Side-chain replacements in a minibinder against the flagellar protein FliT

Target, FliT from Burkholderiaceae: MNSPLELFSYYEAIAAVTARMLNAARSDDWNQLFKLQTEYERLIDEIRPIDARVVLDEPGRQTKHDLIRRILDNDAGIRELASPRIARLSALIASDRQTRALHDMYGMKPIRN

Starting binder: SLIEELREQIREQEALHREIVREYRRRREALEDGGDEDEDEREERRRRAEELEQLVQISAEYLRQLRLELKLLEFSEEPPRRGRR

Predicted structure:
């Protein structure tokens, strides 16, 4: 049997884990972030059946909404910190592909700089 | 909607992730075929491959996070089951 208090404790735990992940990303500690991601995934899987069974009144729905917004805000912050690294890599892949295409077309060796 | 936006972001990130993994695999194959280069050049290529491996991991976690966020929104926005009459 599940209660609103149990449901809220799971949402609070998820919010806490995502806040720790955000702090890890800010500290450039990606290994810690990867470890915490496993805990995040586990908590999401555990809360899902509880959320499906618990009926909330209006104040409870507002509490849940506020907790979810905190989680989403933390996730967005983590992605903003990851995004420049991914963008740099995408640009490097595009540049390398262009160099290889010139080599295949004209027999040119890649130019080292 | 937020759910629709997340699904589009996931599709875009999946395509990018495939490119990142493809590039990582290409660089790993080049390490295995490095015949005549000196030790400093081999060490530099190994270091670059390790750097790219970290970026592969970050991209994978970016995807996992988007997918977890979508899962959260999908079940939390479903109507709760009615209580007993």

The site is a helical surface of FliT. Target W30, F34, I86 and L89 form a hydrophobic patch at one end, Q37, E41, D75 and R79 make the middle polar, and Y11, I44, I47 and I71 form another hydrophobic patch at the far end. The binder lays its second helix along this surface, with further contacts from its first. All structures and effects on binding are computed, not measured.

1. K71->L changes a binder lysine that rests against target I44 and forms a salt bridge with target D45. Relative to the starting design, the modelled interface deteriorates. The leucine only grazes target I44 and R48, so it probably gives up the charge pair for little hydrophobic contact in return.

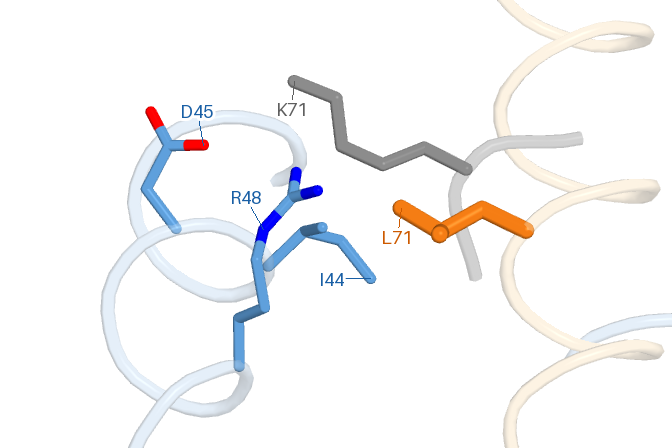
K71->L, with the old side chain in gray, the new one in orange, and target I44, D45 and R48 in blue. Here and below, any dashes link polar atoms that lie close in one sampled model; the discussion ignores those that don't recur across predictions.

2. L68->A + L73->Y alters two leucines, the first lying against target Y40, E41 and I44 and the second against target L72. The pair is expected to reduce affinity. The alanine reaches only target Y40, while the tyrosine still meets target L72. Lost packing at binder position 68 is a plausible cause, although neither replacement is tested alone.

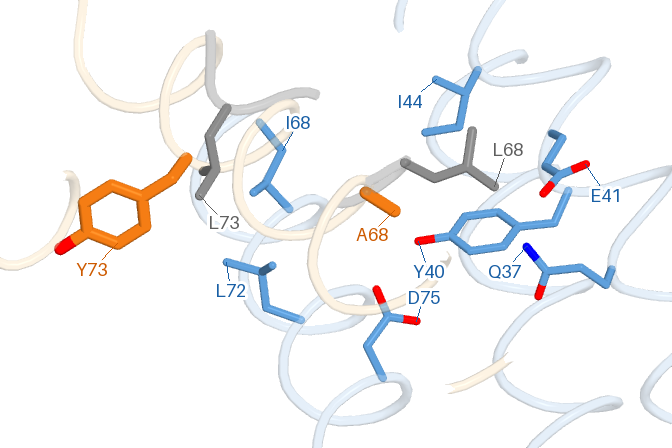
L68->A + L73->Y with target Y40, E41, I44 and L72.

3. L66->W + L72->Y exchanges one leucine touching target R79 and another seated among target Y11, I44 and I71. The modelled interface deteriorates sharply. The binder cannot be placed reliably, so there are no contacts to explain the result or to separate the two replacements.

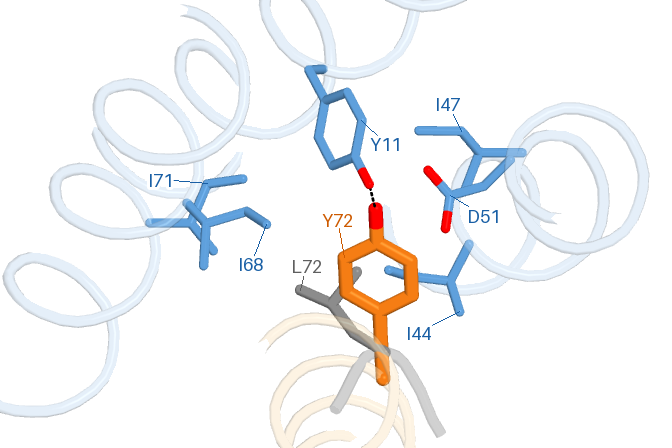
L72->Y with target Y11, I44, I47 and I71.

4. L2->M + L73->H involves two leucines near target L72, which the first brushes and the second contacts fully. Predicted affinity falls. The methionine makes no lasting contact, and the histidine stays against target L72. Binder Q65 loses its hydrogen bond to target D75 and binder K71 its salt bridge to target D45, suggesting an indirect cost that cannot be assigned to either replacement.

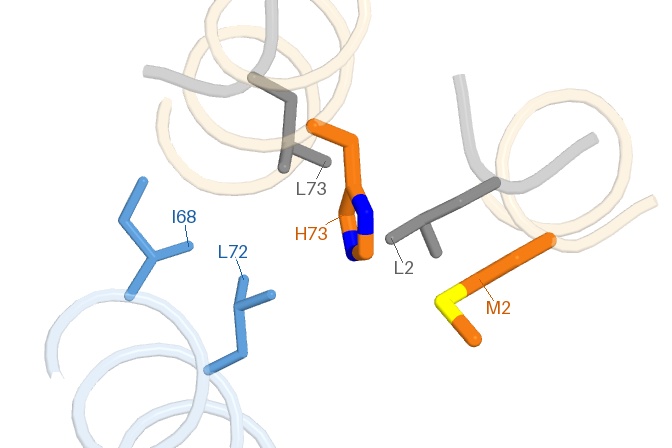
L2->M + L73->H with target I68 and L72.

5. Y62->S removes an aromatic ring that lies across target R79, A82 and I86. The modelled interface is essentially unchanged, and the starting design remains the current lead. The serine scarcely reaches target A82 and I86, so the ring apparently contributes less than its contacts suggest.

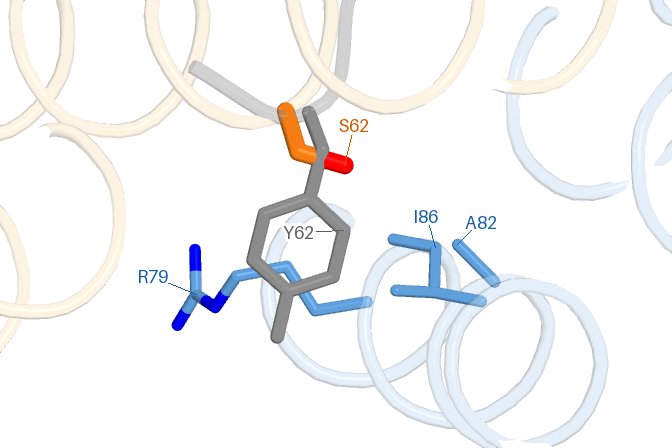
Y62->S with target R79, A82 and I86.

6. Q54->F changes a glutamine in marginal contact with target W30. The modelled interface improves, and this mutant becomes the current lead. The phenylalanine settles against target W30 and F34, probably covering aromatic surface that a polar amide suits poorly. Binder E61 and R64 also gain hydrogen bonds to target Q37 and T38, respectively, although binder Q65 loses its bond to target D75.

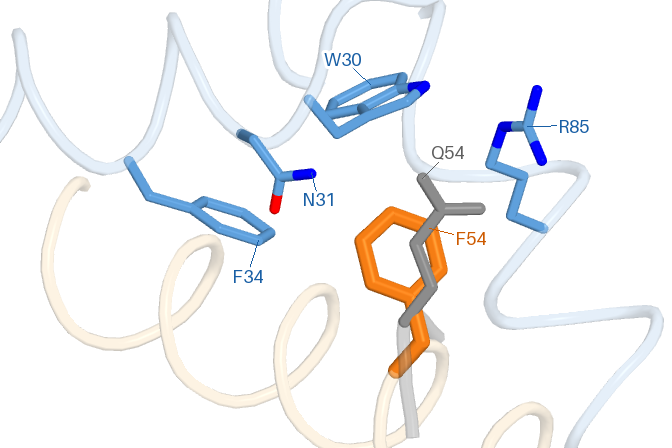
Q54->F with target W30, N31, F34 and R85.

7. L72->I moves the branch point of the side chain held among target Y11, I44 and I71. The replacement is expected to reduce affinity. The isoleucine keeps target I44 but trades Y11 and I71 for I68, and the hydrogen bonds to target Q37 and T38 disappear. Because the two side chains are equal in size, this patch seems sensitive to shape.

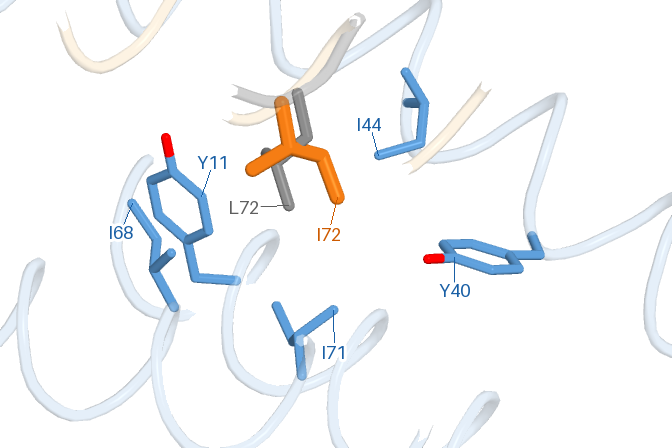
L72->I with target Y11, I44, I68 and I71.

8. L55->Y + L72->W enlarges the leucine on target R85 and L89 and the one on target Y11, I44 and I71. A large drop in predicted affinity follows. The tyrosine keeps the same partners, while the tryptophan adds target I14, Y40, I68 and L72, with a hydrogen bond to Y40. These added contacts do not explain the decline. The bulky indole may shift the helix, but the tyrosine could also contribute.

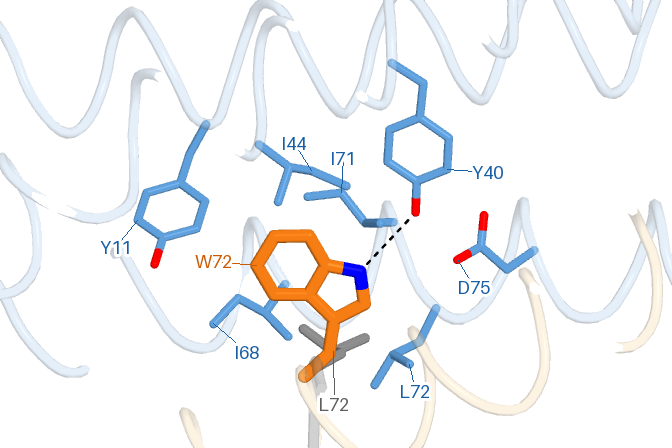
L72->W with target Y11, Y40, I44 and I71, the old binder laid onto the new pose.

9. F75->D puts a carboxylate in place of a ring that covers target I47, R48 and D51. The modelled interface deteriorates severely. The aspartate keeps only a faint contact with target D51, and the hydrogen bonds to target Q37 and T38 are lost. The likely costs are forfeited packing and a negative charge brought near an acidic target residue.

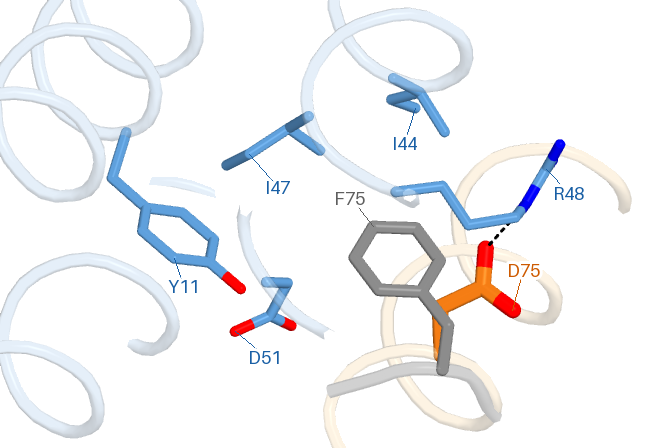
F75->D with target I47, R48 and D51.

10. P80->Y changes a loop proline that has no persistent contact with FliT. Predicted affinity stays about level, and the replacement is not kept. The tyrosine finds no stable partner either, consistent with a position outside the interface.

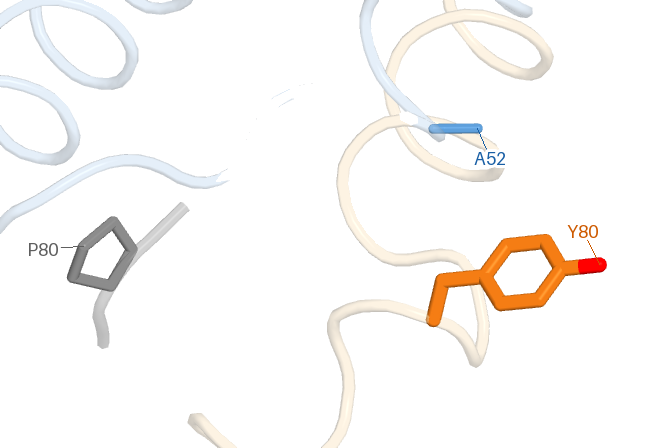
P80->Y with target A52, the old binder laid onto the new pose.

11. F75->Q + S76->D alters the ring on target I47, R48 and D51 and the adjacent serine, which has a backbone hydrogen bond with target K64. Together they are expected to reduce affinity greatly. The glutamine retains only target R48. The aspartate forms a salt bridge with target K64, hydrogen-bonds to target H65 and touches target I68. Loss of the ring may outweigh these gains, though the two effects are not separated.

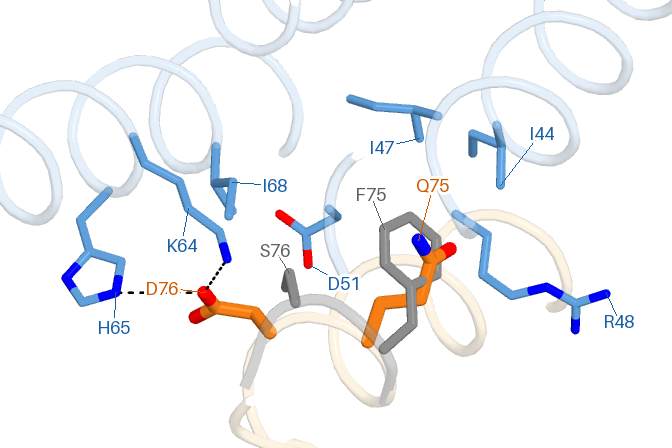
F75->Q + S76->D with target I47, R48, D51, K64 and H65.

12. F75->H substitutes an imidazole for the same ring on target I47, R48 and D51. The modelled interface holds about steady, and the current lead keeps its phenylalanine. The histidine lies against target I44 and R48 and hydrogen-bonds to the latter. Alongside mutants 9 and 11, this suggests that a flat ring suits the position, even a fairly polar one.

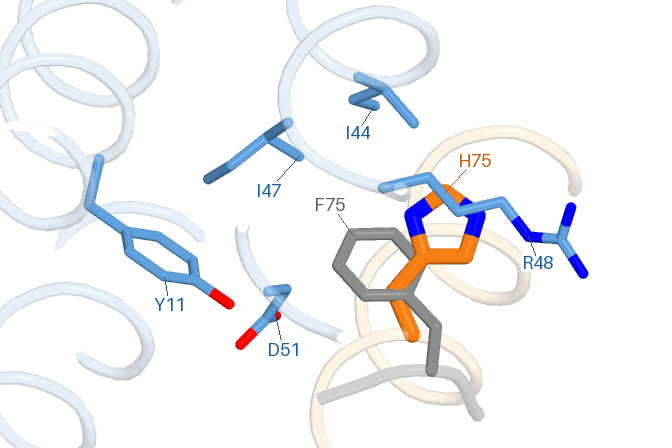
F75->H with target I44, I47, R48 and D51.

13. F54->W + L68->F enlarges the phenylalanine on target W30 and F34 and the leucine now on target Q37, Y40 and E41. Predicted affinity falls steeply. The tryptophan adds target N31, the new phenylalanine exchanges target Q37 for I44, and binder R64 loses its hold on target Q37 and T38. Extra bulk at either position may disturb how the helix sits.

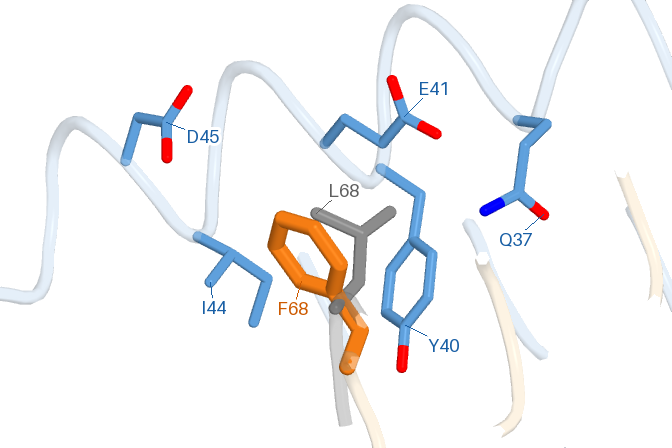
L68->F with target Q37, Y40, E41 and I44.

14. I58->L + Q65->N changes an isoleucine on target W30, F34 and R85, and a glutamine that touches target D75 and I78 and hydrogen-bonds to target R79. The pair is expected to enhance affinity, and both replacements join F54 in the current lead. The leucine keeps the earlier partners and adds target I86, while the asparagine hydrogen-bonds to target Q37, D75 and R79. Fuller hydrophobic packing, a shorter amide better placed in the polar middle, or both could account for the gain.

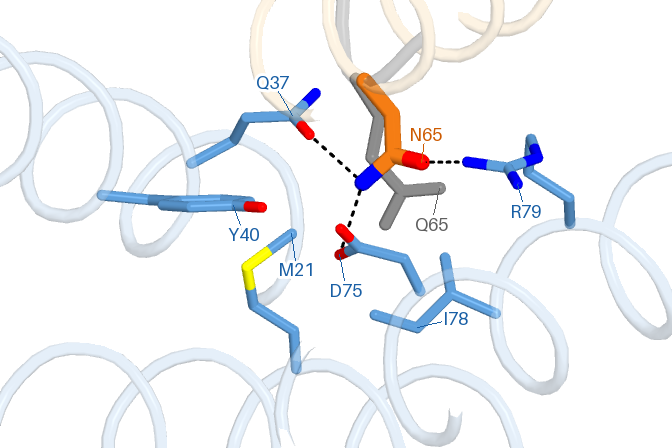
Q65->N with target Q37, D75, I78 and R79.

15. L55->D introduces a charge where leucine now meets target I86 and L89. Little changes in predicted affinity, and the current lead stands. The aspartate retains target L89. Salt bridges to target D96 are lost, but the binder's first helix gains contacts with target L89, S90 and I93, which may compensate.

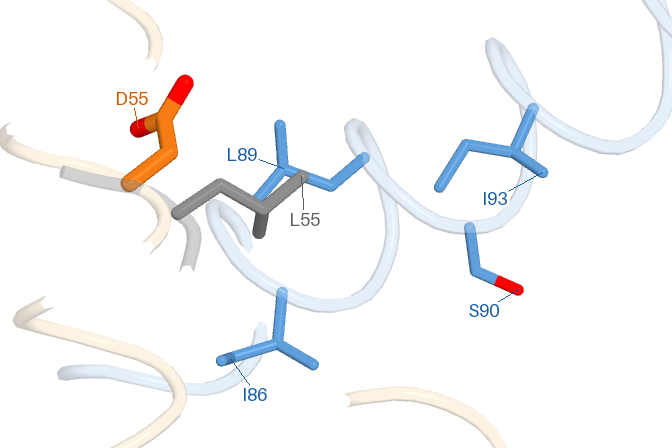
L55->D with target I86, L89, S90 and I93.

16. E41->Y changes a binder glutamate that has no regular partner on the target. The modelled interface is about as good as before, and the replacement is not carried forward. The tyrosine reaches target P110, near the end of the chain, a peripheral contact that seems to add little.

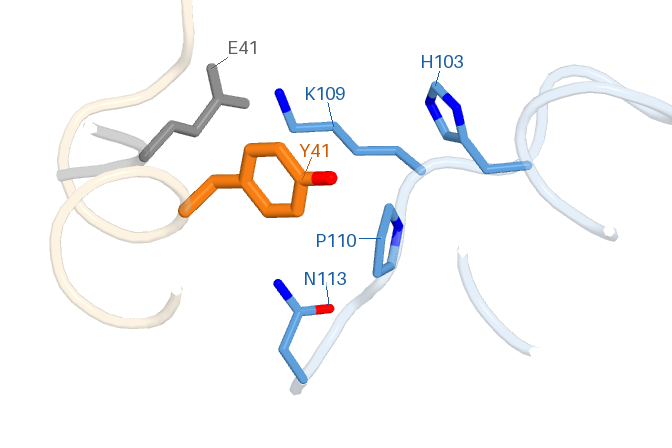
E41->Y with target H103, K109, P110 and N113.

The best design overall is mutant 14, which carries Q54->F + I58->L + Q65->N. Its interface is predicted with confidence and is greatly improved over that of the starting design.

Final binder: SLIEELREQIREQEALHREIVREYRRRREALEDGGDEDEDEREERRRRAEELEFLVQLSAEYLRNLRLELKLLEFSEEPPRRGRR

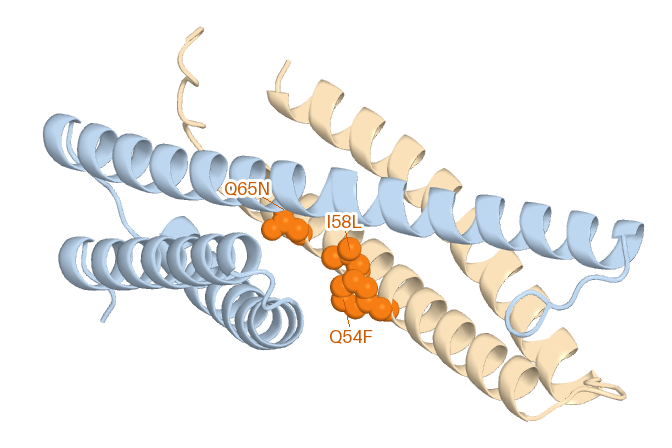
The final complex, with the target in pale blue, the binder in pale orange and the side chains that differ from the start as orange spheres.

Against FliT, the predictions favor a helix with hydrophobic anchors on both sides of a polar center. At one end, they favor phenylalanine at binder position 54 against target W30 and F34. Leucine at 58 beside it and asparagine at 65, bonded to target Q37, D75 and R79, are favored as a pair. Binder E61, R64 and E69 supply further polar contacts, and lysine at 71, paired with target D45, fares better than leucine. Toward the other end, the predictions favor leucine at binder position 72 among target Y11, I44 and I71, and phenylalanine or histidine at binder position 75 against target R48. Keeping the binder's leucines at 68 and 73 is supported only by double mutants.

The predictions argue against isoleucine at binder position 72 and aspartate at 75. Mutants that enlarge two interface residues to bigger aromatics all fare much worse, even where contacts are added, as does the one combining glutamine at 75 with aspartate at 76. Serine at binder position 62, aspartate at 55 and tyrosine at 41 or 80 are each tolerated, with no predicted benefit.